Fitting an antibody to a bacterial HPr protein

Our starting design is an antibody Fv that rests its third heavy-chain loop, CDR-H3, across the strands of a bacterial HPr family phosphocarrier protein. Every structure and outcome here comes from prediction, and nothing has been measured in a laboratory.

The target: MECEVTVTILNRLGLHARPACRFAQKASEFNADVWLVKDGKRVDGKNILEILTFACPCGSILKVVADGIDADRAVTDLRTLVENRFGELD

The starting design: VH: QVQLVQSGAEVKKPGSSVKVSCKASGGSINIYEYSWVRQAPGQGLEWMGGISRRDGTINYAQKFQGRVTITADESTSTAYMELSSLRSEDTAVYYCARSLHKFVVLSPLAIWGQGTMVTVSS VL: DIQMTQSPSTLSASVGDRVTITCRASQSINKYLAWYQQKPGKAPKLLIYKASKLQSGVPSRFSGSGSGTEFTLTISSLQPDDFATYYCQQYNIFPLTFGGGTKVEIK

Here is the predicted structure of the unmutated complex.
């Protein structure tokens, strides 16, 4: 099962080390493969080092893609994490 | 079942251009990434470039930059590769191939066309 | 560009043999490696992706392993249908690049 959602990075500082870590930790809870896709690039959503190569300042639009048995839950929960600013206040 | 059907064999003179078509039956040209790969007689596989209409990106191998143009037509579900300034070294079978994953760029190549032989001779 | 080096270039084997083909990348490609099989006059066929995932319809005697820069394709018990040329390919970054191929021949 392949699922995708489009998300916008809302954190003032963008997808920096702390949000990248939280994303990778949350994505790793799922059996599905997870990717972040932007501007013709793709990174492993479970790999913090790959995520950190992804330049995503505040306002960046990107896709969260999942493929696997729990892909629907994965994209839903990861979208919620991004929309909640990865638990950051600003 | 998705099939990629390529245009027929071509014989070309040096200095000319060739345009090979790749029609995708049963699949959307807009969802998947489509690549062009060539193979000279007795040689290995060489990626030339690819197009992802969904991401709005086209990528070329540097060896072909400036000589290759890859396009796609949504209305006919057909991808195209045009190679200009042909030389005898461009004699090869040219394959189109569709990505495995429909939402991701940089994917393995799951579905291949039958190949188009292009012969460049004087 | 990422260089992909396959070894051996040619391999002679008998039906029933365990065959191992090696592919090395010039820099880390994580697990973004595919293996293809090609028979003369035919298009390549995807066997394995993400280093170890078997494509639908591919026999279970094929397996893949590795990450980073070192990868292997293993055929646990070679069958007559397996005499072909095998290519590795990285898809971690553009341009996509193939190894030089390994021809598996009858001993």

Numbering runs sequentially along each chain, without an antibody scheme. Heavy H101 through L106 cover a strand surface that includes target E2, W35, R42 and V65, while heavy R54 pairs with target E4. Light K50 and K53 form salt bridges with target D33, and light N30 and Y32 reach target E50 on a helix.

The first trial is heavy V105→E / light K53→H. The valine lies against target G40 and K41, and the lysine pairs with target D33. The variant ranks about the same, so we keep the start. The glutamate holds on only to G40 and the histidine hardly reaches D33, while heavy F103 gains contacts with target E2 and C3. Gains and losses may cancel.

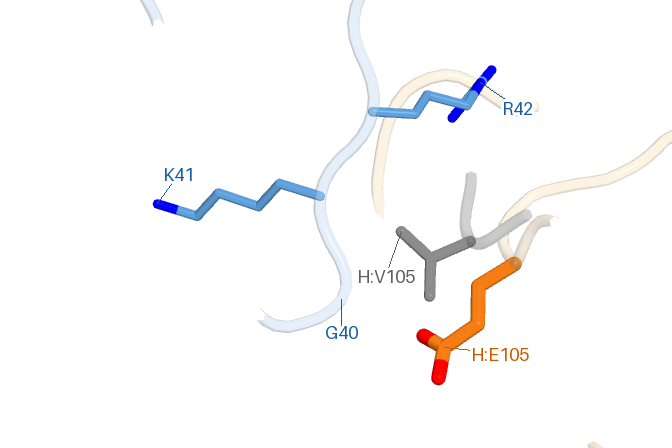
Heavy V105→E beside target G40, K41 and R42, with the old side chain gray, the new one orange and the target blue. Dashes in these pictures mark polar contacts in a single prediction; some don't hold up in repeat predictions, and the text doesn't count them.

Next is heavy H101→N, replacing a ring that rests on target W35. This ranks far worse, and the antibody can no longer be placed reliably. Asparagine keeps some of histidine's hydrogen-bonding ability, so the likely loss is the aromatic surface against the tryptophan.

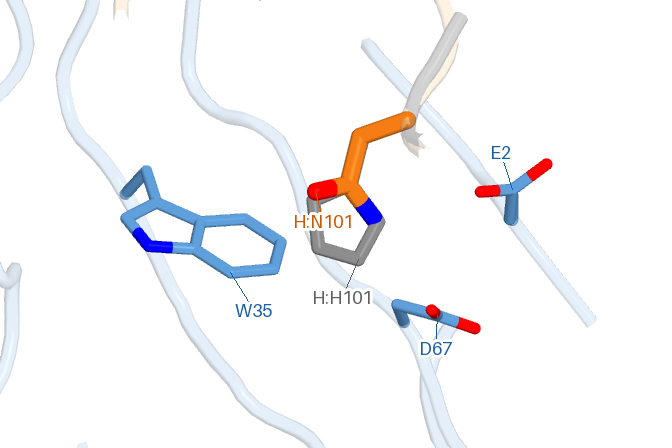
Heavy H101→N, laid onto the earlier pose, with target E2, W35 and D67.

Now consider heavy T57→H / heavy H101→Q / light F94→Y. The threonine has no steady contact, the histidine meets target W35, and the phenylalanine grazes target G40. Binding is predicted to weaken greatly, and the pose is uncertain. Three replacements share the blame, though a second amide at heavy 101 fits the idea that the ring matters.

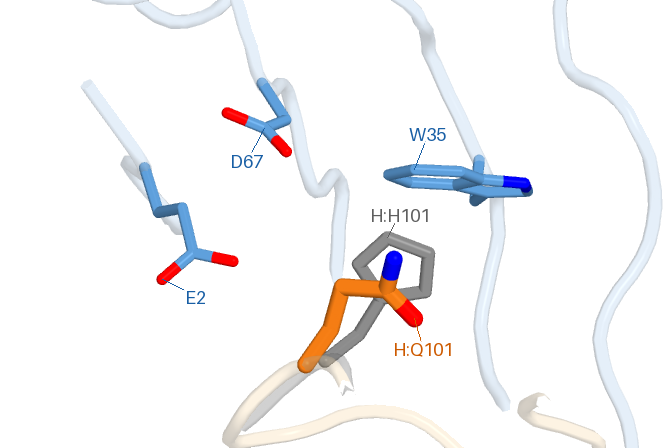
Heavy H101→Q, laid onto the earlier pose, with target E2, W35 and D67.

In heavy V105→L / light N92→D, we change the valine beside target G40 and K41 and an asparagine that brushes target R42. The pair ranks worse and yields no dependable pose. Aspartate might seem a natural partner for R42, but any benefit fails to show. Leucine may be awkward against the G40 loop, though we cannot separate the two effects.

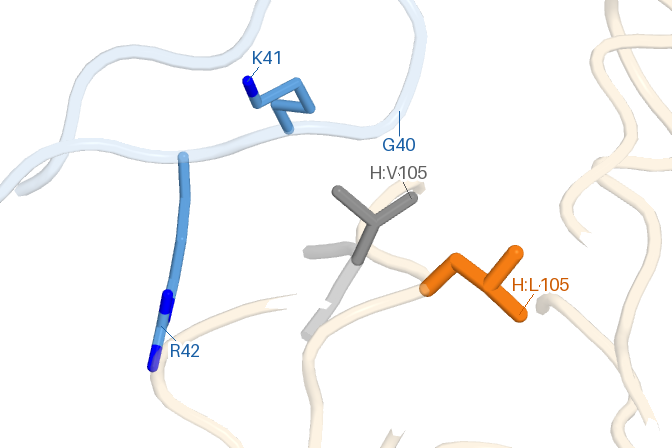
Heavy V105→L with target G40, K41 and R42.

The next trial is heavy R54→Y / heavy D55→T / light F94→W. The arginine pairs with target E4, despite the like charge of target K63 nearby. The aspartate has no steady partner, and the phenylalanine skims target G40. The ranking falls a long way, with the placement unresolved. Losing the salt bridge is a plausible cause, as is the bulk of tryptophan.

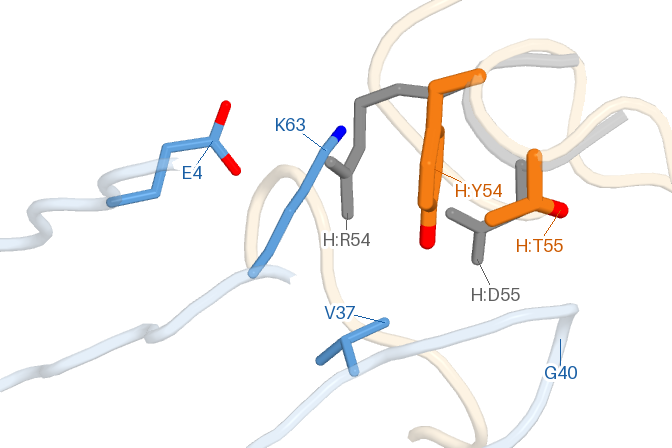
Heavy R54→Y / D55→T, laid onto the earlier pose, with target E4, V37, G40 and K63.

Then comes light K53→R alone, at a salt bridge to target D33. It ranks better and becomes the best design so far. The bridge survives, and arginine's flat, charged tip may grip the carboxylate better. Elsewhere, heavy F103 gains a backbone hydrogen bond to target E2 and heavy V105 reaches target R42, while heavy V104 leaves target V65 and light Y32 loses its bond to target D44. The F103 bond also appeared in the first trial, so it is unlikely to be the whole explanation.

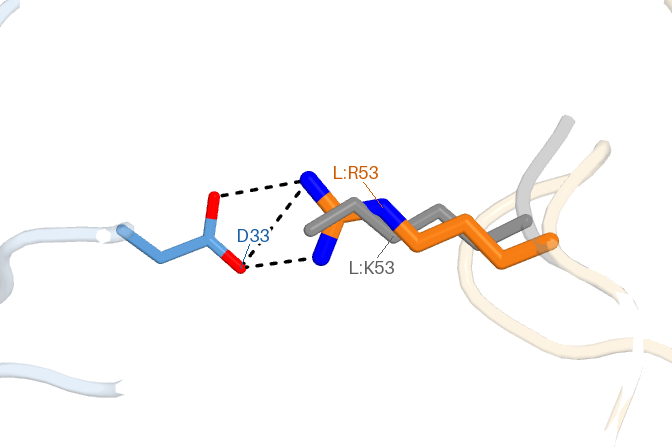
Light K53→R with target D33.

Building on that, we try heavy L106→N / light R53→N. The leucine touches target R42 and bonds to it through its backbone, and the arginine pairs with target D33. The result ranks far worse, with no trustworthy pose. Losing a bridge at light 53 was tolerated in the first trial, which casts some suspicion on the polar residue at heavy 106.

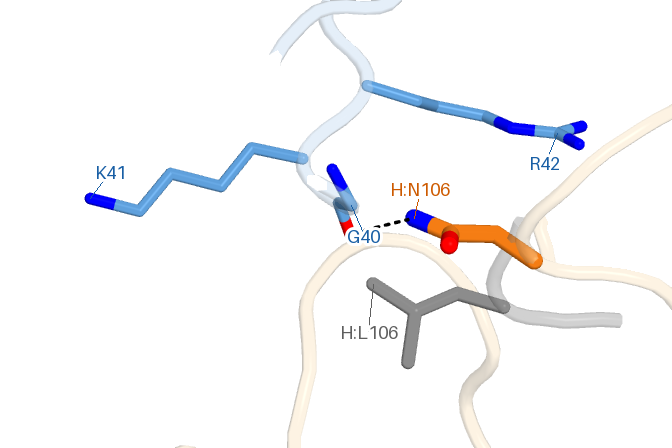
Heavy L106→N with target G40, K41 and R42.

Heavy F103→Y / heavy L106→V alters the ring lying over target E2, C3, E4 and V65, and the leucine at target R42. Predicted binding weakens sharply, and the pose is in doubt. Both replacements look conservative, but the added hydroxyl may fit poorly, or the shorter valine may support the loop less well.

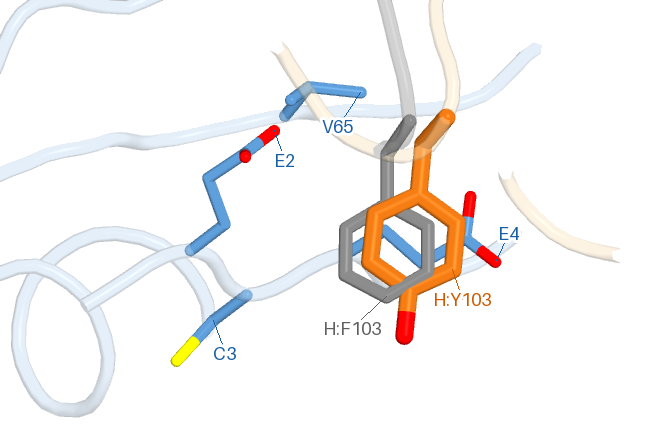
Heavy F103→Y, laid onto the earlier pose, with target E2, C3, E4 and V65.

With heavy K102→R / light Y91→R, we replace two residues whose backbones hydrogen-bond to the target, at E2 and R42 respectively. This ranks far worse and gives no clear placement. An arginine at light 91 could be repelled by target R42, or the tyrosine may be needed to hold its backbone in position. The heavy replacement cannot be judged separately.

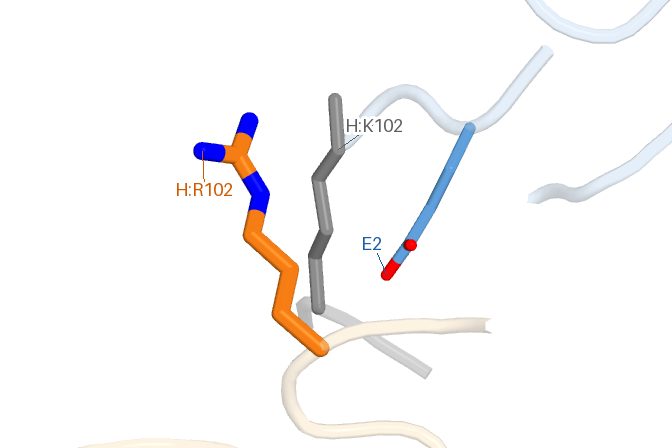
Heavy K102→R with target E2.

Next we take heavy F103→P / light Y32→H. The phenylalanine spans target E2 to E4 and V65, with a backbone bond to E2, and the tyrosine leans on target R42. A large weakening of binding is predicted, with no settled pose. Proline lacks both the aromatic ring and a backbone NH, and histidine offers R42 a smaller face, so either could be responsible.

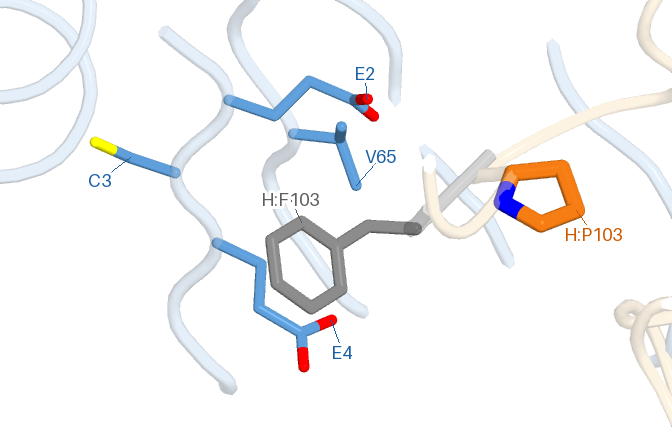
Heavy F103→P, laid onto the earlier pose, with target E2, C3, E4 and V65.

The following trial is heavy I58→T / heavy V105→P / light N92→K. The isoleucine has no steady contact, the valine lies along target G40, K41 and R42, and the asparagine only just reaches R42. It ranks far better, and all three are carried forward. Proline adds target V37 to the valine's contacts, the lysine's backbone bonds to R42, and the threonine stays clear of the target. Heavy V104 regains target V65, and light Y32 bonds to target E50 again. Proline may stiffen the loop in a shape that fits, but the credit belongs to the set.

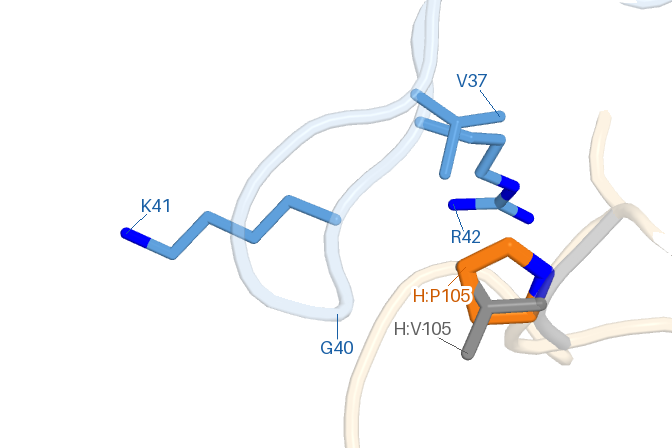
Heavy V105→P with target V37, G40, K41 and R42.

Now heavy F103→R replaces the ring over target E2, C3, E4 and V65 with a positive charge. It ranks worse than the best design so far. Arginine does form a salt bridge with E4 and an extra hydrogen bond to the backbone of E2, but it loses C3, and heavy K102 stops resting against E2. Apparently those exposed polar bonds are worth less than the fit of the ring.

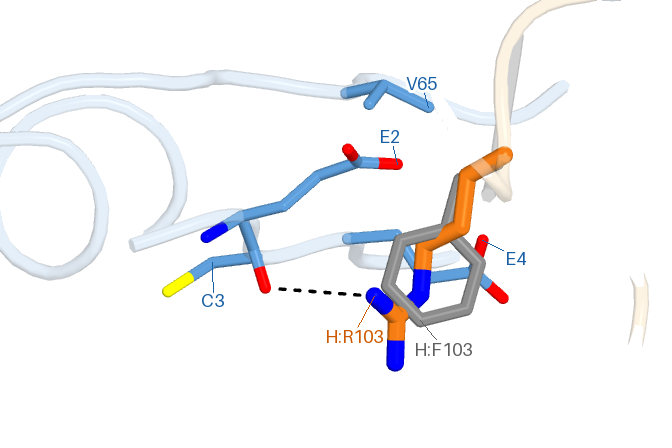
Heavy F103→R with target E2, C3, E4 and V65.

In heavy D55→E / heavy V104→L, the aspartate has no steady contact, while the valine nestles among target W35, R42 and V65. The pair is predicted to weaken binding. Glutamate reaches target K63 for a salt bridge, but leucine loses touch with R42. The compact valine may simply fit better, and once again an added bridge does not secure a gain.

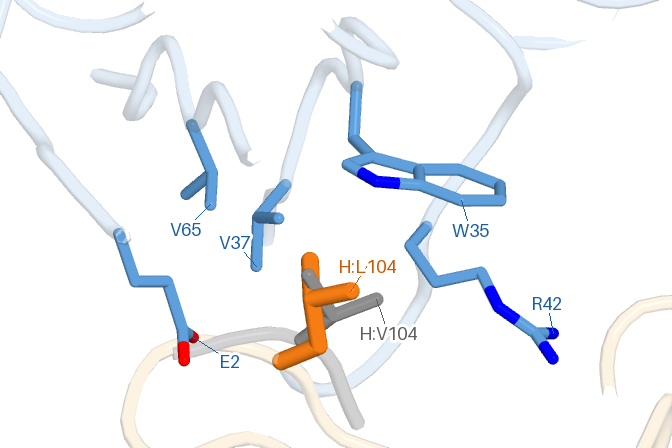
Heavy V104→L with target E2, W35, V37, R42 and V65.

We turn to heavy E33→P / heavy L106→I. The glutamate makes no steady contact, and the leucine's backbone bonds to target R42. This ranks better and takes over as the best design so far. Neither position changes partners, but heavy H101 now also meets target E2 and D67, while heavy V104 lets go of target V65. The effect may be indirect, through loop shape or the removal of a negative charge near an acidic surface.

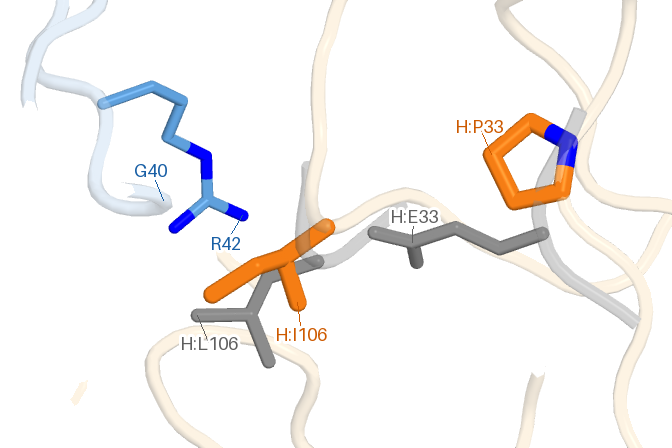
Heavy L106→I / E33→P with target G40 and R42.

Light K92→R changes a residue whose backbone bonds to target R42. The ranking is essentially unchanged, and lysine stays. Arginine makes the same bond, as we might expect when the main chain supplies the contact.

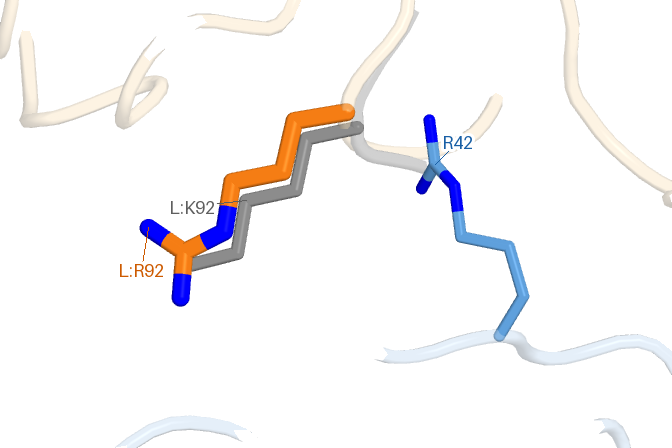
Light K92→R with target R42.

Heavy R54→V / heavy P105→L replaces the partner of target E4 and the proline against target V37, G40, K41 and R42. It ranks far worse, and the pose becomes unreliable. Removing this arginine and putting leucine at heavy 105 have each featured in an earlier setback, so both are suspects.

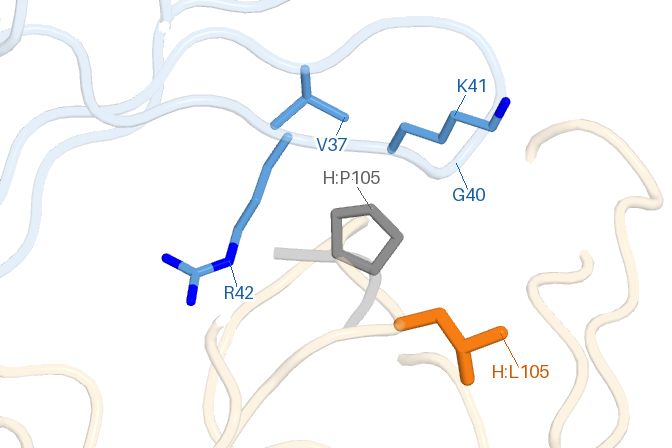
Heavy P105→L with target V37, G40, K41 and R42.

The best design overall therefore carries heavy E33→P / I58→T / V105→P / L106→I and light K53→R / N92→K. It ranks far better than the start, and its interface is predicted with confidence.

The final design: VH: QVQLVQSGAEVKKPGSSVKVSCKASGGSINIYPYSWVRQAPGQGLEWMGGISRRDGTTNYAQKFQGRVTITADESTSTAYMELSSLRSEDTAVYYCARSLHKFVPISPLAIWGQGTMVTVSS VL: DIQMTQSPSTLSASVGDRVTITCRASQSINKYLAWYQQKPGKAPKLLIYKASRLQSGVPSRFSGSGSGTEFTLTISSLQPDDFATYYCQQYKIFPLTFGGGTKVEIK

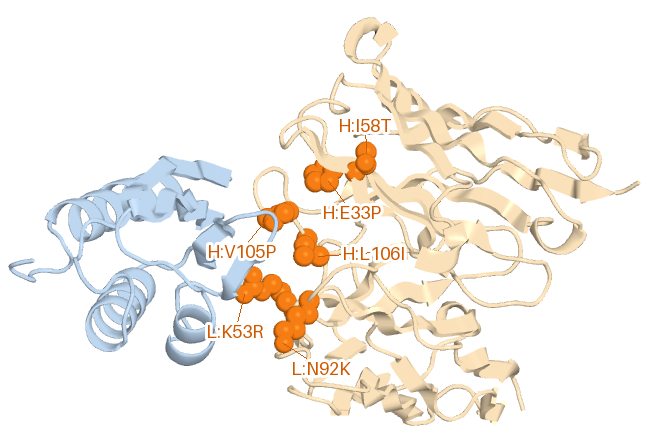
The final complex, with the target pale blue, the antibody pale orange and the replaced side chains as orange spheres.

So what does this target want? The predictions favor a closely fitting CDR-H3, with histidine at heavy 101 against target W35 and phenylalanine at heavy 103 over target E2 to E4 and V65. From combined replacements, they also favor a compact valine at heavy 104, proline at heavy 105 against the target's G40 loop, and isoleucine at heavy 106.

Around that core, the favored design bonds to target R42 through the backbones of heavy 106 and light 91 and 92, where 92 takes lysine or arginine equally well, and keeps light Y32 against target R42 and E50. Positive side chains meet the acidic edges: heavy R54 at target E4, and light K50 and R53 at target D33. The predictions argue against amides at heavy 101 and, less firmly, against leucine at heavy 104 or 105, a polar heavy 106, or losing heavy R54. They also discourage giving up a snug fit merely to add a salt bridge.